An arginine at the end of a helix, with glutamates nearby, marked this site on a PadR family transcriptional regulator from Sphingomonas. The binder was a nanobody, numbered here sequentially along its chain. All structures and binding effects below were computed, not measured.

Target sequence: MSDAATARFKRGAAEALRQELRRGTLVLAALAVLREERNGTAVREALAAGGVDIEDGALYPMLRRLEEQGMLTSEWRLEGSRNKRFYILTELGASTYASLVDEWQRQTAGLQHLIRKVEP

Starting nanobody: QVQLQESGGGSVQAGGSLRLSCVASGSISGIAEMDWYRQAPGKQRELVAGIFRNGTTIYGDFVKGRFTISRDNAKNTVYLQMDSLKPEDTAVYYCAALIGTKSRAARWYWGHGTQVTVSS

Structure prediction before any mutation:
Amino acid sequence: MSDAATARFKRGAAEALRQELRRGTLVLAALAVLREERNGTAVREALAAGGVDIEDGALYPMLRRLEEQGMLTSEWRLEGSRNKRFYILTELGASTYASLVDEWQRQTAGLQHLIRKVEP
Amino acid sequence: QVQLQESGGGSVQAGGSLRLSCVASGSISGIAEMDWYRQAPGKQRELVAGIFRNGTTIYGDFVKGRFTISRDNAKNTVYLQMDSLKPEDTAVYYCAALIGTKSRAARWYWGHGTQVTVSS
Repeated sequence: MSDAATARFKRGAAEALRQELRRGTLVLAALAVLREERNGTAVREALAAGGVDIEDGALYPMLRRLEEQGMLTSEWRLEGSRNKRFYILTELGASTYASLVDEWQRQTAGLQHLIRKVEP
Repeated sequence: QVQLQESGGGSVQAGGSLRLSCVASGSISGIAEMDWYRQAPGKQRELVAGIFRNGTTIYGDFVKGRFTISRDNAKNTVYLQMDSLKPEDTAVYYCAALIGTKSRAARWYWGHGTQVTVSS
């Protein structure tokens, strides 16, 4: 195996682990940006601005599942010459978001403790 | 209809303190989140602090422990205690509430703003 092939493999493994870390917070990020009404393109853009890259093939099924679970509601609205589907949190979605923020803050504090631990 | 009324703004010397209040009134099924935002001339509106129904709080990065948000759920009132004020804190401060209705959609409501001026 060439040195270049080995380096490419190691970068692929590291990226896979970074994606695993990111996946654990995807729903929280989606609920966060949907405290404001957004169409699907605007959701992807807001997520990207926060460093969360998601493809349409994952984004729209997630939005659909969140709506089915009662976290989101949506409506069609004419914007320019095209109808676009706009999503926003329901009351249940907003309370769930609050719970996830609380959980994330607790988990972040716990992880910081582990990262800073110097005892064997 | 839902109305938000801010109070407690004014002028203060650098290093001073102010306490803002915001009361929500009208037809409300429940407040999921109450926030303070601020906007200085020529700048974008930014989150100062928020508090959720469950008591969880969030703060803008620039706050750095100087401000404290609190809420009296029985009065539908949110408070912002601002200490160690700096001239950079000069802005109009807006109260915002994410309020659920019987239609299941949660909606944002905004106050008219209160001026805070910090002189050196």

At the start, the binder's Glu33, Leu98 and Trp108 gathered around the target's Arg35. CDR2 lay along a target helix, with Arg53 forming a salt bridge to Glu91 and the Thr57 backbone hydrogen-bonding to Gln105.

## Design 1: A32N+R107K

The binder's Ala32 in CDR1 grazed the target's Ala94, while Arg107 in CDR3 had no lasting contact. Against the starting design, the pair was predicted to leave binding about unchanged. Asn32 packed against Ala94 and the binder's Ala105 against Ile88, apparently to little effect. Lys107 stayed unengaged.

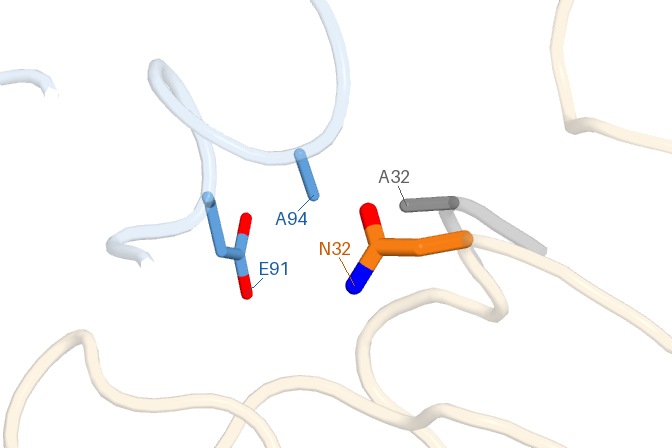
A32N near the target's Glu91 and Ala94, with the old side chain gray, the new one orange and target residues blue. These views use one predicted model apiece and draw its polar contacts as dashes; only those that persist from model to model count as bonds in the text.

## Design 2: F52I+A105N

Phe52 in CDR2 rested on the target's Tyr97, Ala98 and Val101, and Ala105 in CDR3 brushed Thr73 and Leu89. The result was likely a far poorer binder, with no reliable pose. Isoleucine may cover that hydrophobic patch less well than a flat ring, though A105N could also be responsible.

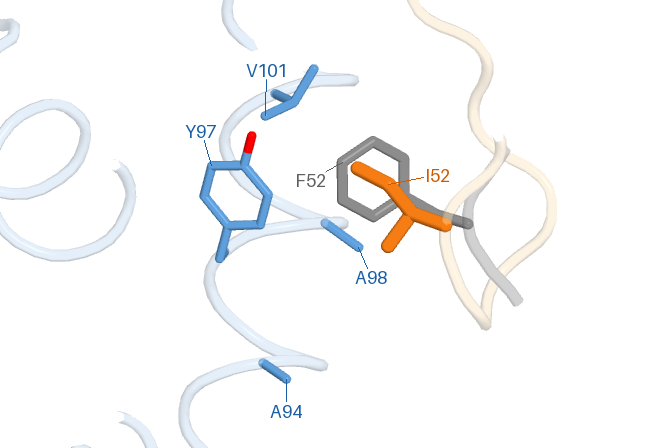
F52I with the target's Ala94, Tyr97, Ala98 and Val101.

## Design 3: T56R+L98P

Thr56 in CDR2 packed against the target's Asp102, and Leu98 in CDR3 against Arg35. With both substitutions, the binder was predicted to bind far more loosely and could not be placed with confidence. Proline may have distorted the base of CDR3, or arginine crowded the target helix.

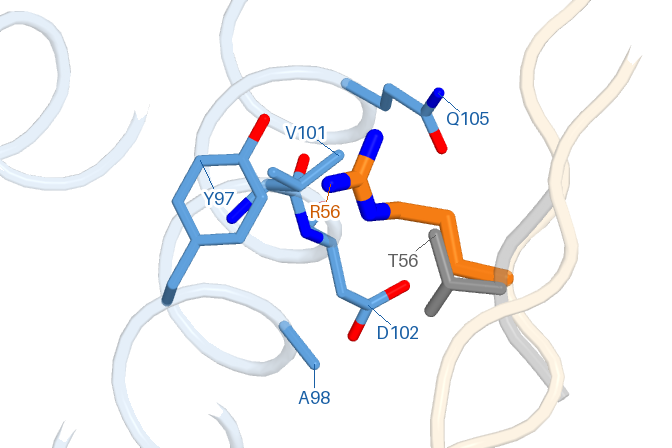
T56R laid onto the earlier pose, near the target's Tyr97, Ala98, Val101, Asp102 and Gln105.

## Design 4: R104H

Arg104 in CDR3 only skimmed the target's Gly70, Thr90 and Glu91. Predicted affinity showed no real departure from the best design so far. His104 lightly touched Thr73, Leu89, Thr90 and Glu91, suggesting that neither side chain contributed much.

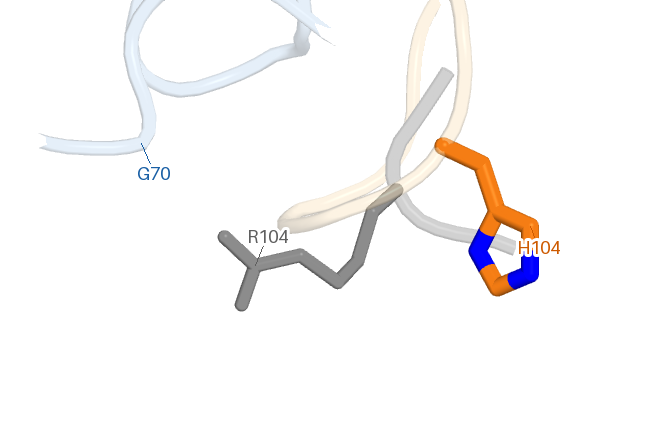
R104H near the target's Gly70.

## Design 5: F52M+I58R

Phe52 covered the target's hydrophobic patch, and Ile58, also in CDR2, grazed Val101 and Gln105. The modelled consequence for complex formation was a large loss, and the pose was uncertain. Flexible methionine, like isoleucine, may be a poor stand-in for the ring, but neither was tried alone.

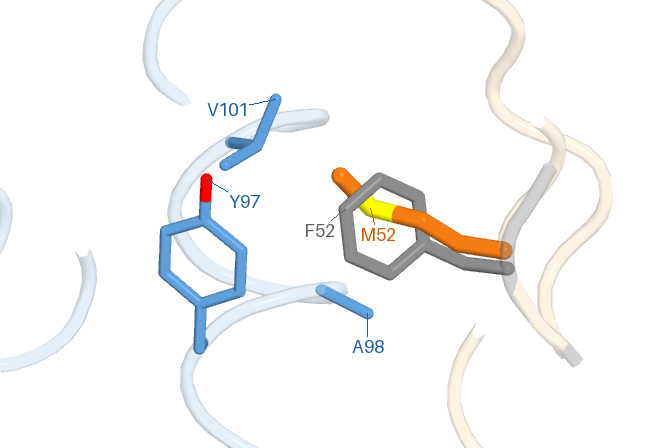
F52M with the target's Tyr97, Ala98 and Val101.

## Design 6: S29T+T101L

Ser29 in CDR1 had no stable contact, and Thr101 in CDR3 brushed the target's Glu91. For predicted binding, the pair was inconsequential. Thr29 remained free and Leu101 only brushed Glu91, so the added bulk seemingly found nothing to pack against.

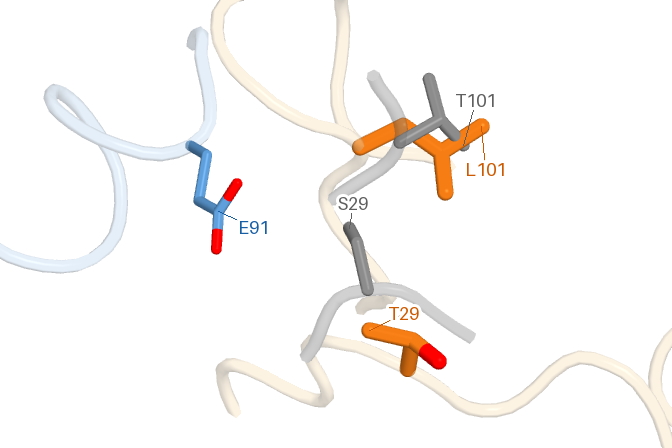
T101L and S29T near the target's Glu91.

## Design 7: E33L

Glu33 in CDR1 packed against the target's Arg35 and formed a salt bridge with it. Against the best design so far, E33L was predicted to leave a much poorer binder. No dependable pose emerged, probably because leucine cannot pair with the arginine's charge.

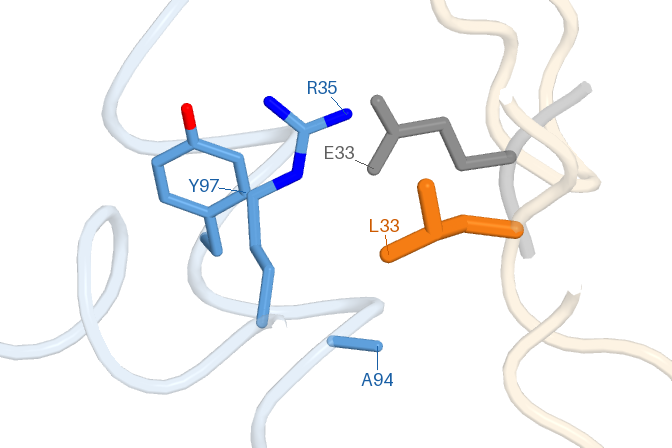
E33L with the target's Arg35, Ala94 and Tyr97.

## Design 8: E33D

This substitution shortened the same partner of the target's Arg35 by one carbon while keeping its charge. It was likely a far poorer binder, again without a settled pose. Together with E33L, this suggested that the position needs both the charge and the reach of glutamate.

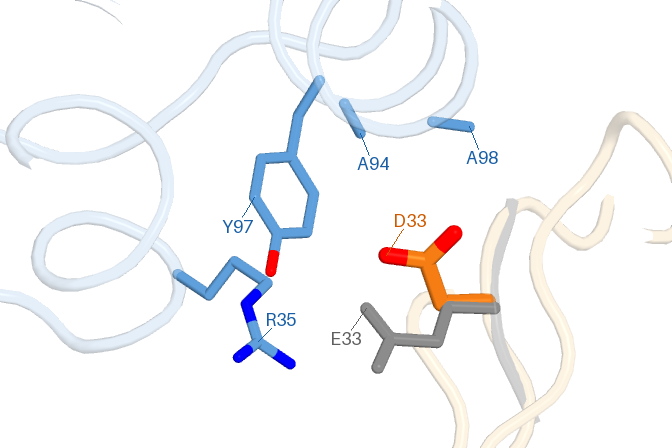
E33D laid onto the earlier pose, near the target's Arg35, Ala94, Tyr97 and Ala98.

## Design 9: L98Y

The binder's Leu98 lay against the target's Arg35. With tyrosine there, the binder was expected to bind more loosely, and its placement was unclear. The larger ring may not fit the space beside the arginine.

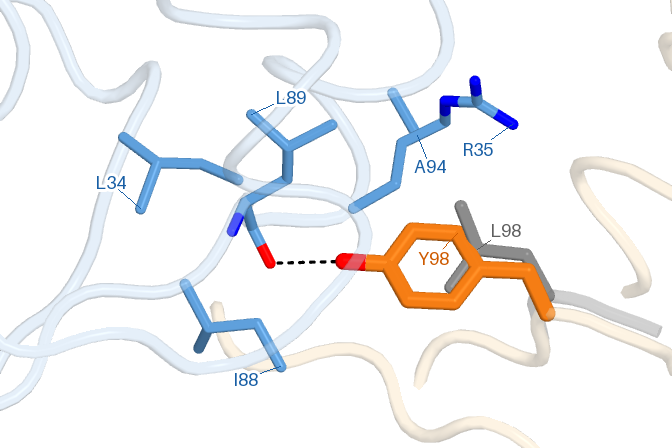
L98Y with the target's Leu34, Arg35, Ile88, Leu89 and Ala94.

## Design 10: R107M

The binder's Arg107 had no regular partner on the target. Computed affinity stayed level with the best design so far. Met107 found no partner either, so charge here appeared to matter little in this setting.

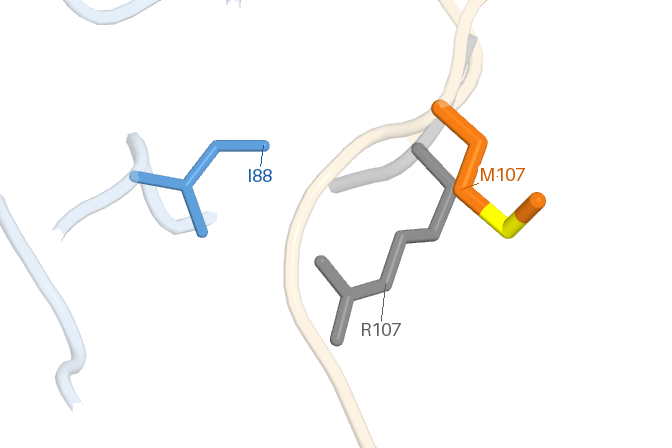
R107M near the target's Ile88.

## Design 11: A32T+L98I

The binder's Ala32 sat at the edge of the target's Ala94, and Leu98 packed against Arg35. The predicted effect on complex formation was a loss, with no trustworthy pose. Both new residues branch close to the backbone, and either may have fitted badly. Every design replacing Leu98 had fared worse, hinting that its shape matters.

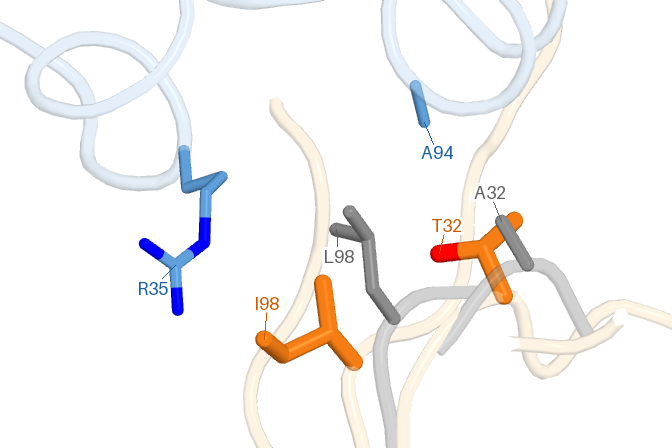
A32T and L98I with the target's Arg35 and Ala94.

## Design 12: D35Q+N54A

The binder's Asp35 grazed the target's Arg35, and Asn54 in CDR2 skimmed Ala98, Ser99 and Asp102. For predicted binding, the pair was harmful, and the pose was unresolved. Losing a negative charge near the arginine might have contributed, but such light contacts do not settle the cause.

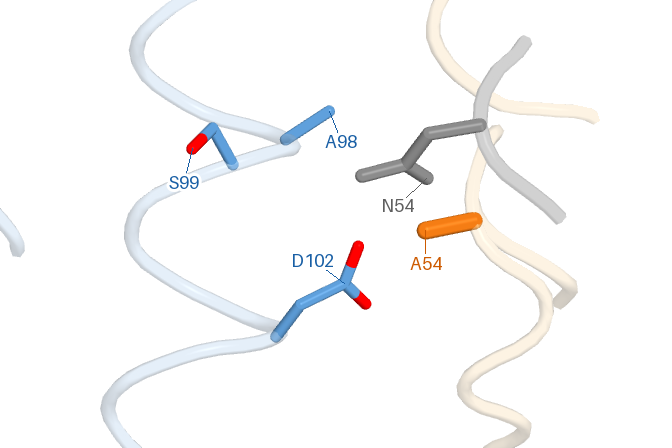
N54A with the target's Ala98, Ser99 and Asp102.

## Design 13: T56S+A105P

The binder's Thr56 packed against the target's Asp102, while Ala105 lightly met Thr73 and Leu89. The pair was predicted to leave a much poorer binder, which could not be positioned reliably. Serine lacks threonine's methyl group, and proline may have strained the backbone next to Ala106, which hydrogen-bonded to the target's Leu89.

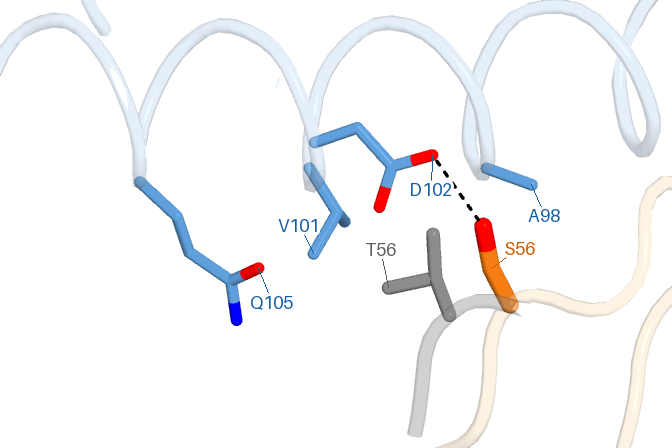
T56S with the target's Ala98, Val101, Asp102 and Gln105.

## Design 14: G100L+S103G

In CDR3, Gly100 just reached the target's Glu91 and Ser103 had no persistent contact. This was likely a better binder, and it replaced the starting design as the best design so far. Leu100 packed against Glu91, plausibly covering its carbon chain, while Gly103 stayed free but may have eased the loop's turn. Neither can be credited alone. The binder's Glu33 lost its packing on Arg35, and Ala106 its hydrogen bond to Leu89.

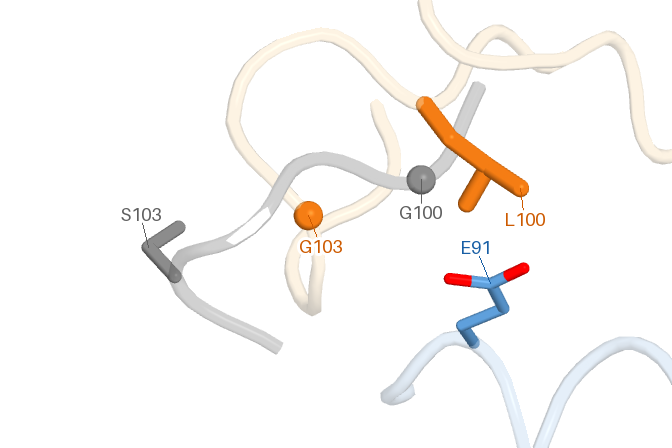
G100L and S103G near the target's Glu91.

## Design 15: W108R

Trp108 in CDR3 packed against the target's Arg35 and hydrogen-bonded to its backbone. With W108R added, the binder was predicted to bind more tightly, and the substitution was kept. Arg108 packed against the target's Glu36 and formed a salt bridge with it. The binder's Arg107 now paired with Glu37, and Ala106 regained its backbone bond to Leu89. These gains apparently outweighed the like charges brought together, Arg108 near the target's Arg35 and Arg107 near its Arg77.

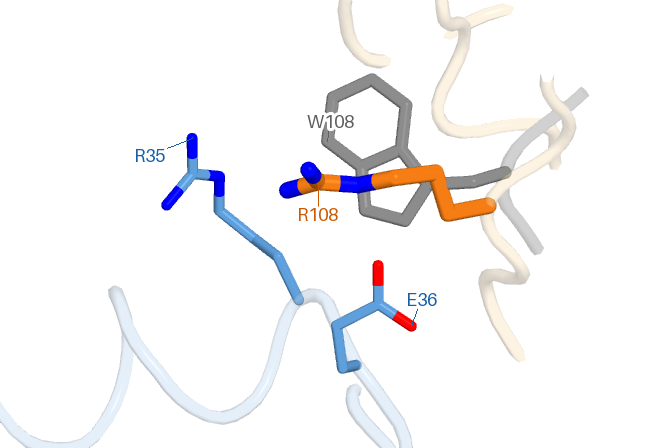
W108R with the target's Arg35 and Glu36.

## Design 16: T56S

The binder's Thr56, still against the target's Asp102, was now changed alone. Predicted affinity declined from the best design so far, so threonine stayed. Ser56 only grazed Asp102, suggesting that the methyl group supplied useful packing. New packing of the binder's Ala106 on Leu89 and Arg108 on Arg35 did not compensate.

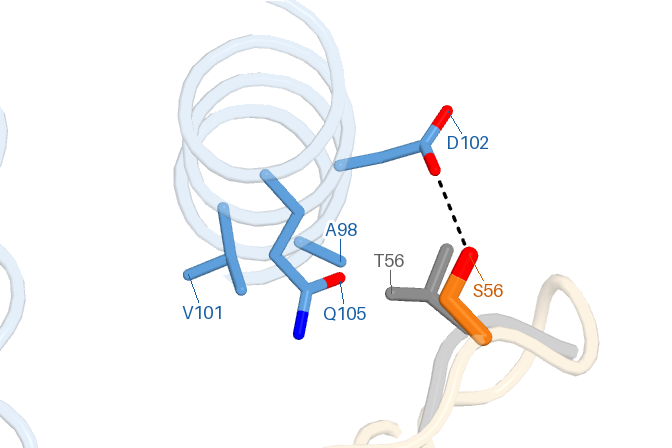
T56S with the target's Ala98, Val101, Asp102 and Gln105.

## Design 17: S29R+K102G

Neither Ser29 in CDR1 nor Lys102 in CDR3 held a contact with the target. The modelled consequence for complex formation was a gain, and both substitutions were kept. Arg29 formed a salt bridge with the target's Glu91, Gly102 remained free, and the binder's Ala105 packed against Ile88. Arginine offers the length and charge that threonine lacked in design 6, a plausible explanation, although K102G may have contributed.

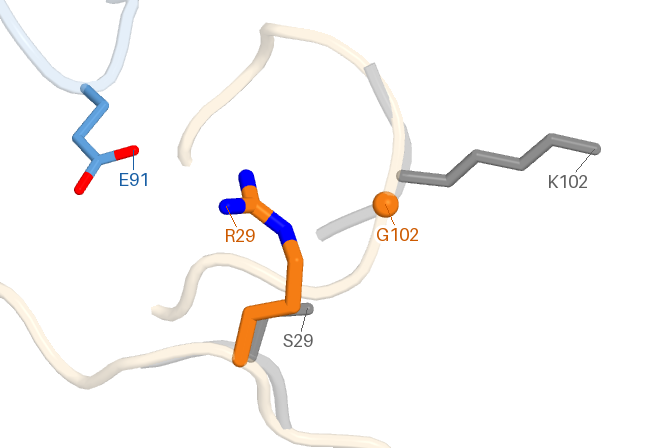
S29R and K102G near the target's Glu91.

## The final design

Design 17 was the best overall, carrying S29R+G100L+K102G+S103G+W108R. It was predicted to bind far better than the start, with moderate confidence in the modelled interface.

Final nanobody: QVQLQESGGGSVQAGGSLRLSCVASGSIRGIAEMDWYRQAPGKQRELVAGIFRNGTTIYGDFVKGRFTISRDNAKNTVYLQMDSLKPEDTAVYYCAALILTGGRAARRYWGHGTQVTVSS

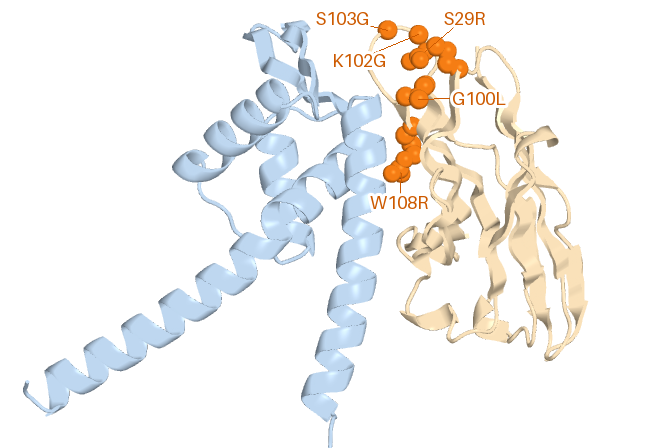
The final complex, with the target pale blue, the binder pale orange and side chains that differ from the start as orange spheres.

## What this target wants

The predictions favored glutamate at binder position 33 and leucine at 98, both against the target's Arg35. Along the target helix, they favored keeping Phe52 on Tyr97, Ala98 and Val101, although its replacements were only tested in pairs, and Thr56 on Asp102.

Acidic target residues were best served by long, positive side chains: the binder's Arg29 and Arg53 at Glu91, Arg108 at Glu36 and Arg107 at Glu37. Leu100 added packing on Glu91. Backbone hydrogen bonds joined the binder's Thr57, Arg104 and Ala106 to the target's Gln105, Glu91 and Leu89, respectively.

The predictions argued against shortening or neutralizing the binder's Glu33, putting tyrosine at 98 or trimming Thr56 to serine. Less directly, they disfavored proline at 98 or 105.